# Shaping a minibinder for an AraC family protein

The target is an AraC family ligand binding domain-containing protein from Levilactobacillus parabrevis, possibly just one domain of it. The site is a largely hydrophobic surface of strands, loops and a helical stretch.

Target sequence: MRYSFGITDYSLPLYIDSISNRWTQETINRRKGYPYVHWLQTVSGAGEILIGGQQLELGPGQGILIDKDVSHAYHSVSGEWITAYFTFGGELITEMLATLRFNQFIQMPDLQFKCTT

The starting binder has 63 residues in three helices: SFLRDAVANAVIVLASLSSSPAFHREAARLASEQIKDAEGMSDEEVDQLVEDIMKEVEETLNQ

Every structure and binding effect described here is predicted by computation, not measured. Substitutions are always in the binder, and each design is compared with the current lead, initially the starting sequence.

## The first helix and the periphery

What happens with Asn9→Arg/Glu56→Leu? The prediction stays about level, so the lead stands. In the first helix, Arg9 lies against target Phe86 and Phe113, as asparagine did. In the third, Leu56 gives up only a glancing contact with target Lys114.

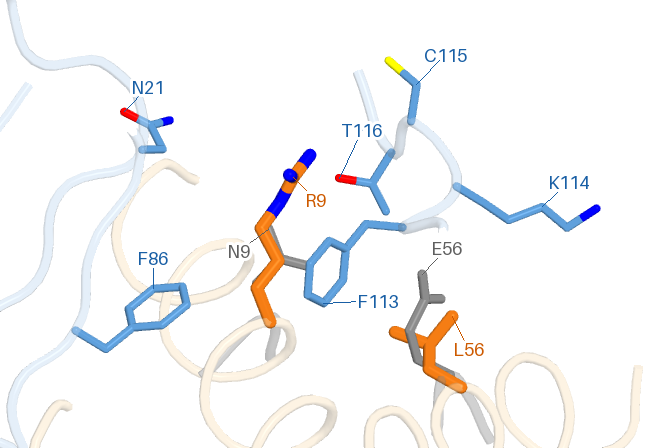
Asn9→Arg/Glu56→Leu near target Phe86, Phe113 and Lys114, with old side chains gray, new ones orange and target residues blue. These views use one predicted model apiece and draw its polar contacts as dashes; the description keeps to bonds found in a majority of the models.

How does Leu3→His/Ala6→Ile fare? It comes out behind in the prediction. His3 keeps leucine's partner, target Tyr3, while Ile6 reaches beyond target Ile19 to Asn21 and Phe86. The more polar histidine or the bulkier isoleucine could be responsible, but extra contacts evidently guarantee nothing.

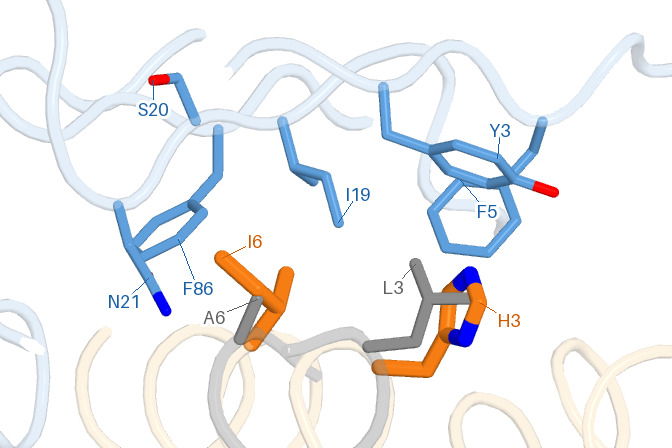
Leu3→His/Ala6→Ile with target Tyr3, Ile19, Asn21 and Phe86.

Does Arg4→Lys make a difference? The predicted result barely moves, and the lead stays. Neither side chain touches the target consistently, and the positive charge is preserved.

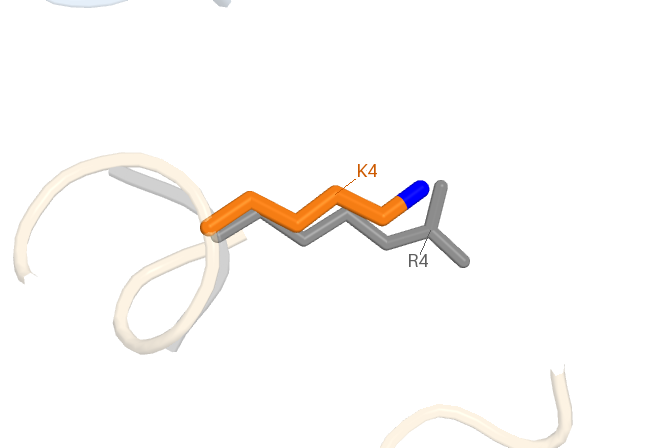
Arg4→Lys, with no target residue near enough to draw.

## Around the target's helical stretch

What about Asp5→Thr/Leu17→Ile? This design comes out ahead in the prediction and becomes the current lead. Thr5 drops aspartate's faint contact with target Cys115. Ile17, at the end of the first helix, keeps target Met96 and Met108 but leaves Leu65. Meanwhile, binder Leu14, Ser18 and Phe23 gain target Ile93, Met96 and Leu92, respectively. The branched isoleucine may seat this region better, although neither substitution is tested alone.

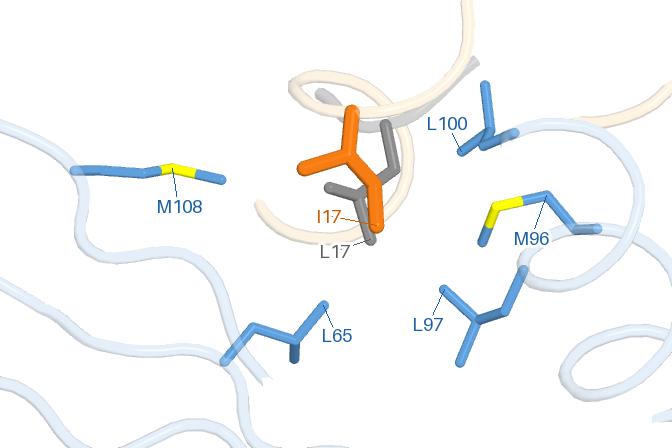
Leu17→Ile among target Leu65, Met96, Leu100 and Met108.

Where does Leu14→Tyr/Phe23→Leu land? It falls behind the current lead in the prediction. Tyr14 leaves target Phe88, lies against Leu92, Ile93 and Met96, and hydrogen-bonds to the Leu92 backbone. In the second helix, Phe23 covered target Leu14, Leu92 and Met96, whereas the smaller leucine only grazes Leu92. The new bond apparently cannot offset the lost hydrophobic packing.

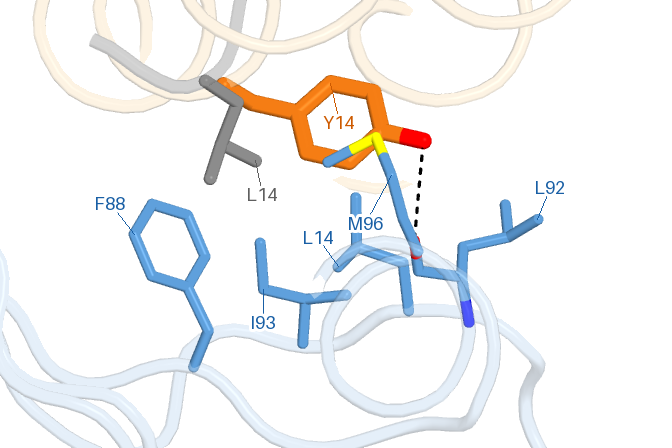
Leu14→Tyr with target Phe88, Leu92, Ile93 and Met96.

## Along the target's N-terminal region

How does the complex respond to Val7→Phe/Gln34→Arg? The design comes out far behind in the prediction. Binder Val7 rested on target Ile16, while Gln34 lay against target Phe5, Tyr15 and Ile16 and hydrogen-bonded to the Ile16 backbone. Both replacements are larger and might crowd this spot, but the new pose is too uncertain to interpret.

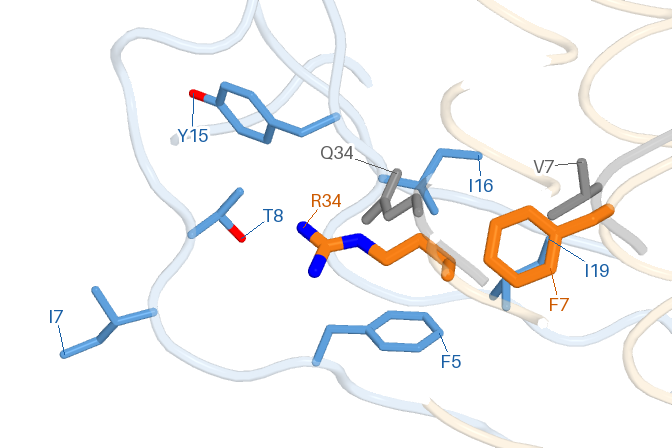
Val7→Phe/Gln34→Arg near target Phe5, Tyr15 and Ile16.

What does Ala38→Glu do? It moves ahead in the prediction and takes over as the current lead. Alanine, in the second helix, hardly reached target Tyr3. Glutamate packs against that tyrosine and hydrogen-bonds to it, although binder Phe2 loses its own contact there. Length and a hydrogen-bond acceptor plausibly explain the gain from this lone substitution.

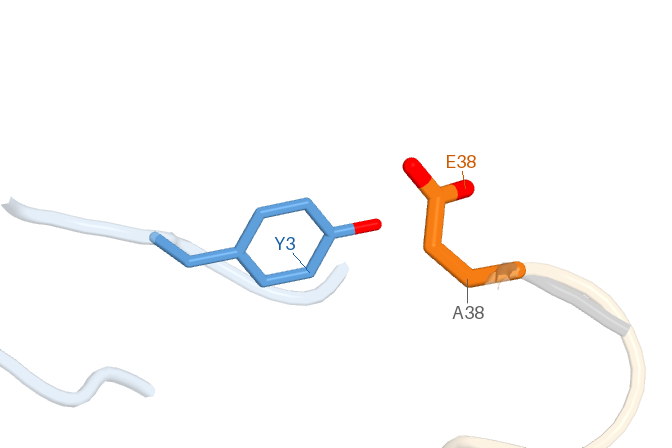
Ala38→Glu beside target Tyr3.

And Ala27→Val, in the same helix? The prediction is essentially unchanged, so the lead holds. Valine turns a marginal touch on target Leu14 into proper packing, but binder Ile17 and Ser18 lose target Met96. These changes may cancel.

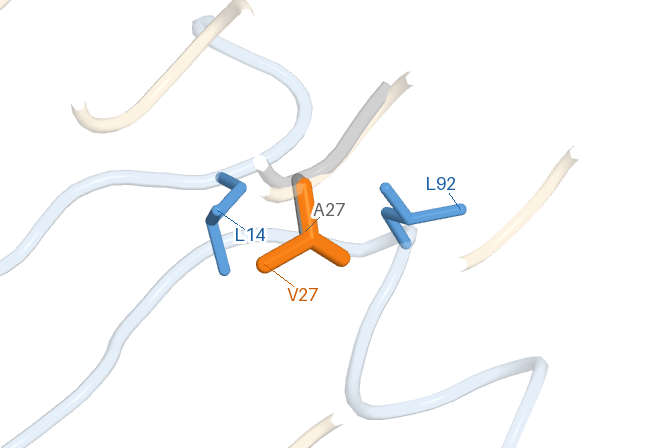
Ala27→Val near target Leu14 and Leu92.

What follows from Phe2→Met/Glu59→Lys? The predicted outcome is far behind the current lead. Phenylalanine nestled among target Met1, Arg2, Ile19 and Asn21, while methionine merely brushes Tyr3 and Asn21. In the third helix, Lys59 replaces a salt bridge to target Lys114 with a nearby like charge. Lost packing, repulsion or both could explain the drop.

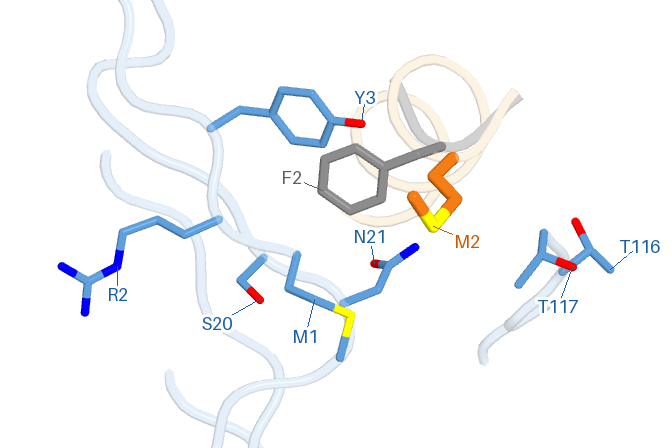
Phe2→Met near target Met1, Arg2, Tyr3 and Asn21.

## The middle of the first helix

What happens with Leu14→Tyr on its own? It comes out far behind in the prediction. Tyrosine keeps target Ile93 but trades Phe88 for Met96, and binder Phe23 loses target Leu14 and Met96. The large, polar-tipped ring seems to fit this hydrophobic patch poorly and disturb its neighbor.

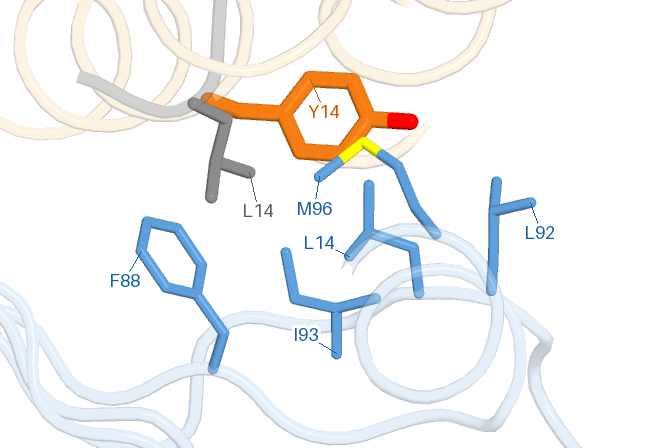
Leu14→Tyr amid target Leu14, Phe88, Ile93 and Met96.

How does Asn9→Arg/Ala10→Leu compare? The prediction puts it ahead, making it the current lead. Arg9 retains target Phe113 but leaves Phe86. Leu10 keeps alanine's partners, target Phe86 and Phe88, and also reaches Ile16. Filling this hydrophobic space is a plausible explanation, especially as Arg9 appeared earlier in a level design, but Leu10 is never tested alone. The gain comes despite binder Glu59 losing its salt bridge.

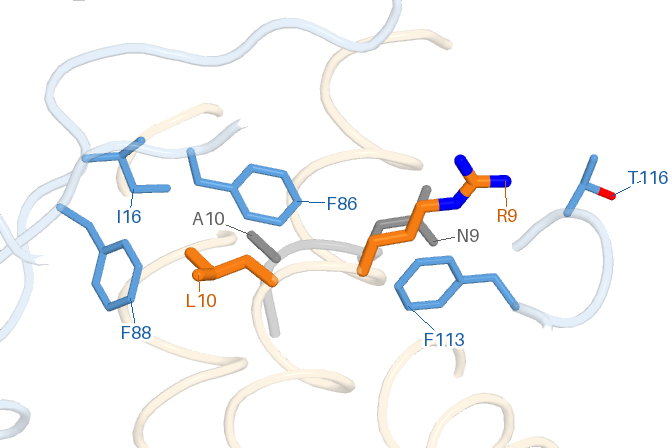
Asn9→Arg/Ala10→Leu with target Ile16, Phe86, Phe88 and Phe113.

What is the effect of Arg4→Met/Val13→Ala? This design drops far behind in the prediction. Position 4 only skims target Thr117, before and after. Val13 touched target Trp39 and Phe113, but alanine reaches only Trp39. A gap between those aromatic residues is the likelier cause, though the lost charge could contribute.

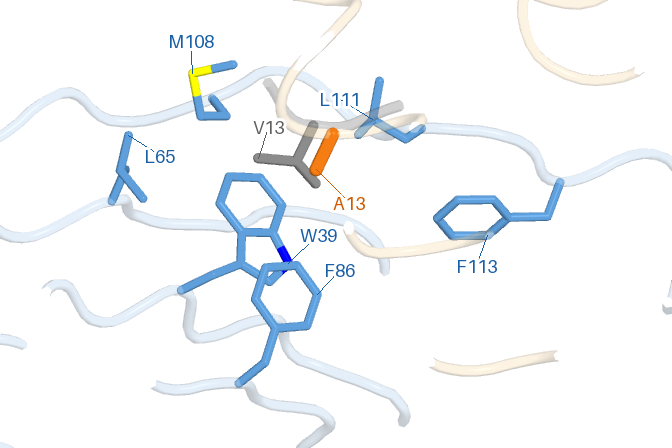
Val13→Ala near target Trp39, Phe86 and Phe113.

## The binder's tail and the flanks of the site

Does Gln63→Tyr matter? The design stays roughly even in the prediction, and the lead is retained. The binder's terminal glutamine hydrogen-bonded to target Lys114, whereas tyrosine finds no lasting partner. That peripheral bond appears dispensable.

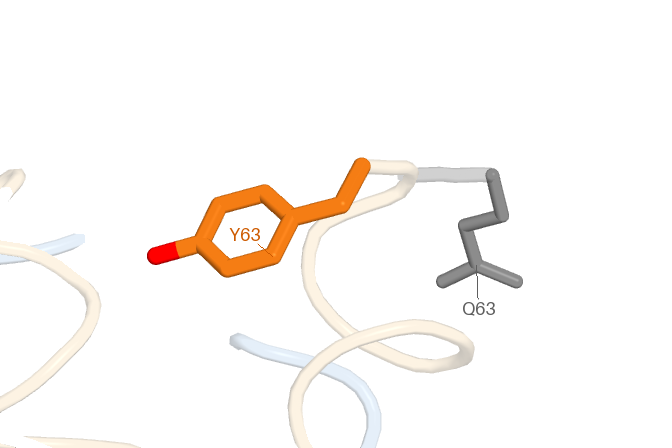
Gln63→Tyr, with the old binder overlaid on the new pose and no target residue close enough to show.

Where does Leu14→His/Gln34→Asp leave things? It ends up far behind in the prediction. Like tyrosine, His14 abandons target Phe88 for Met96, and binder Phe23 again loses Met96. Asp34 preserves the hydrogen bond to the target Ile16 backbone, but the shorter side chain misses Phe5 and Tyr15. Either loss could matter.

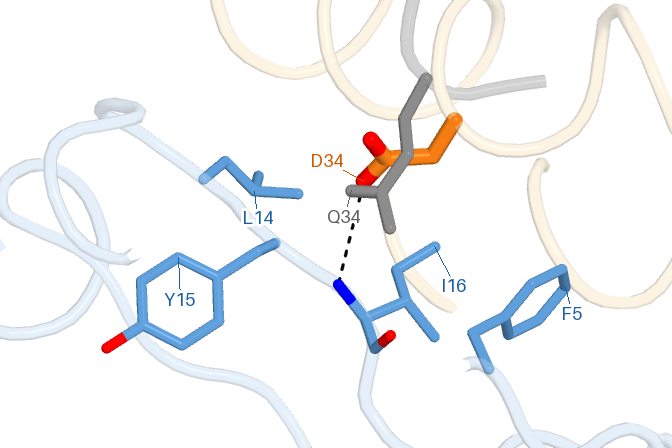
Gln34→Asp with target Phe5, Tyr15 and Ile16.

What comes of Ala8→Trp? The prediction places it far behind the current lead. Alanine had no regular target partner, and tryptophan now reaches target Cys115. However, binder Val13 loses target Phe113, and binder Ser16 loses target Leu111. The bulky ring may shift the first helix against this loop.

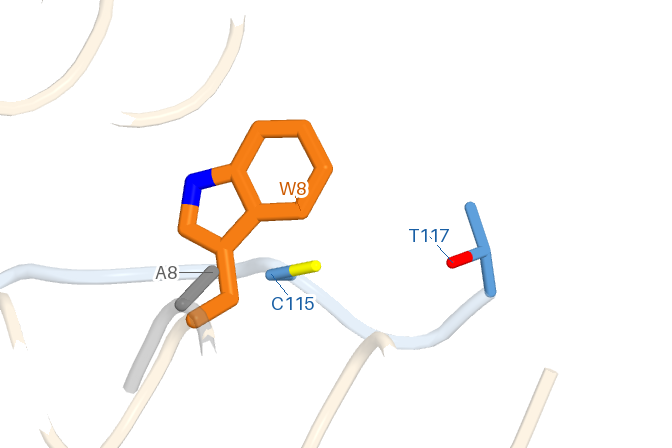
Ala8→Trp beside target Cys115 and Thr117.

How about Ala6→Ile/Ile12→Trp? It comes out far behind in the prediction. Ile6 adds target Phe86 to Ile19, and Trp12 adds target Asp110 to Phe113. Yet binder Ser16 and Ile17 lose target Leu111 and Met108, respectively. Added bulk may unseat the helix. Both designs containing Ile6 trail, but neither isolates it.

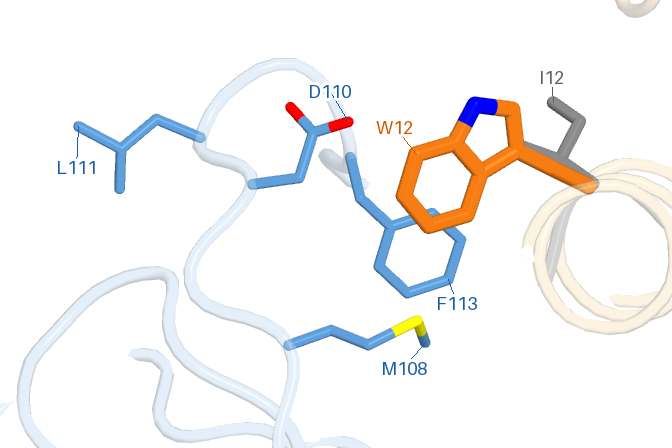
Ile12→Trp near target Met108, Asp110, Leu111 and Phe113.

## What this target wants from a binder

The best design carries Asp5→Thr/Asn9→Arg/Ala10→Leu/Leu17→Ile/Ala38→Glu. It comes out far ahead of the start in the prediction, with a confidently modelled interface.

Final sequence: SFLRTAVARLVIVLASISSSPAFHREAARLASEQIKDEEGMSDEEVDQLVEDIMKEVEETLNQ

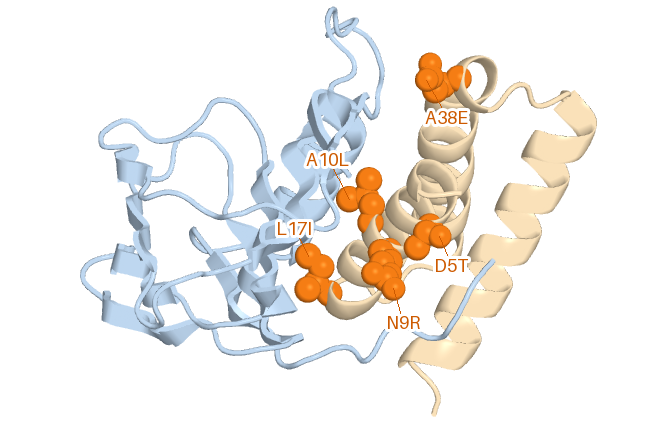
The final complex, with the target pale blue, the binder pale orange and side chains changed from the start as orange spheres.

The predictions favor a first helix with medium-sized aliphatic side chains. Binder Leu10 meets target Ile16, Phe86 and Phe88, and binder Ile12 and Val13 cover target Phe113, with Val13 also reaching Trp39. Binder Leu14 rests on target Phe88, while binder Ile17 sits among target Met96, Leu100 and Met108.

Around this core, the favored designs keep aromatic rings at binder positions 2 and 23, against the target's N-terminus and helical stretch, respectively. They also have polar side chains long enough to both pack and hydrogen-bond: binder Gln34 at target Ile16, and binder Glu38 at target Tyr3. Of the retained substitutions, only Glu38 shows its predicted benefit in isolation.

The predictions argue most directly against tyrosine at binder position 14 and tryptophan at 8. Paired substitutions also suggest avoiding extra bulk at 6, 7 and 12, alanine at 13, histidine at 3 or 14, arginine or aspartate at 34, and a positive charge facing target Lys114. Overall, they favor side chains that fill available space while leaving their neighbors' packing largely intact.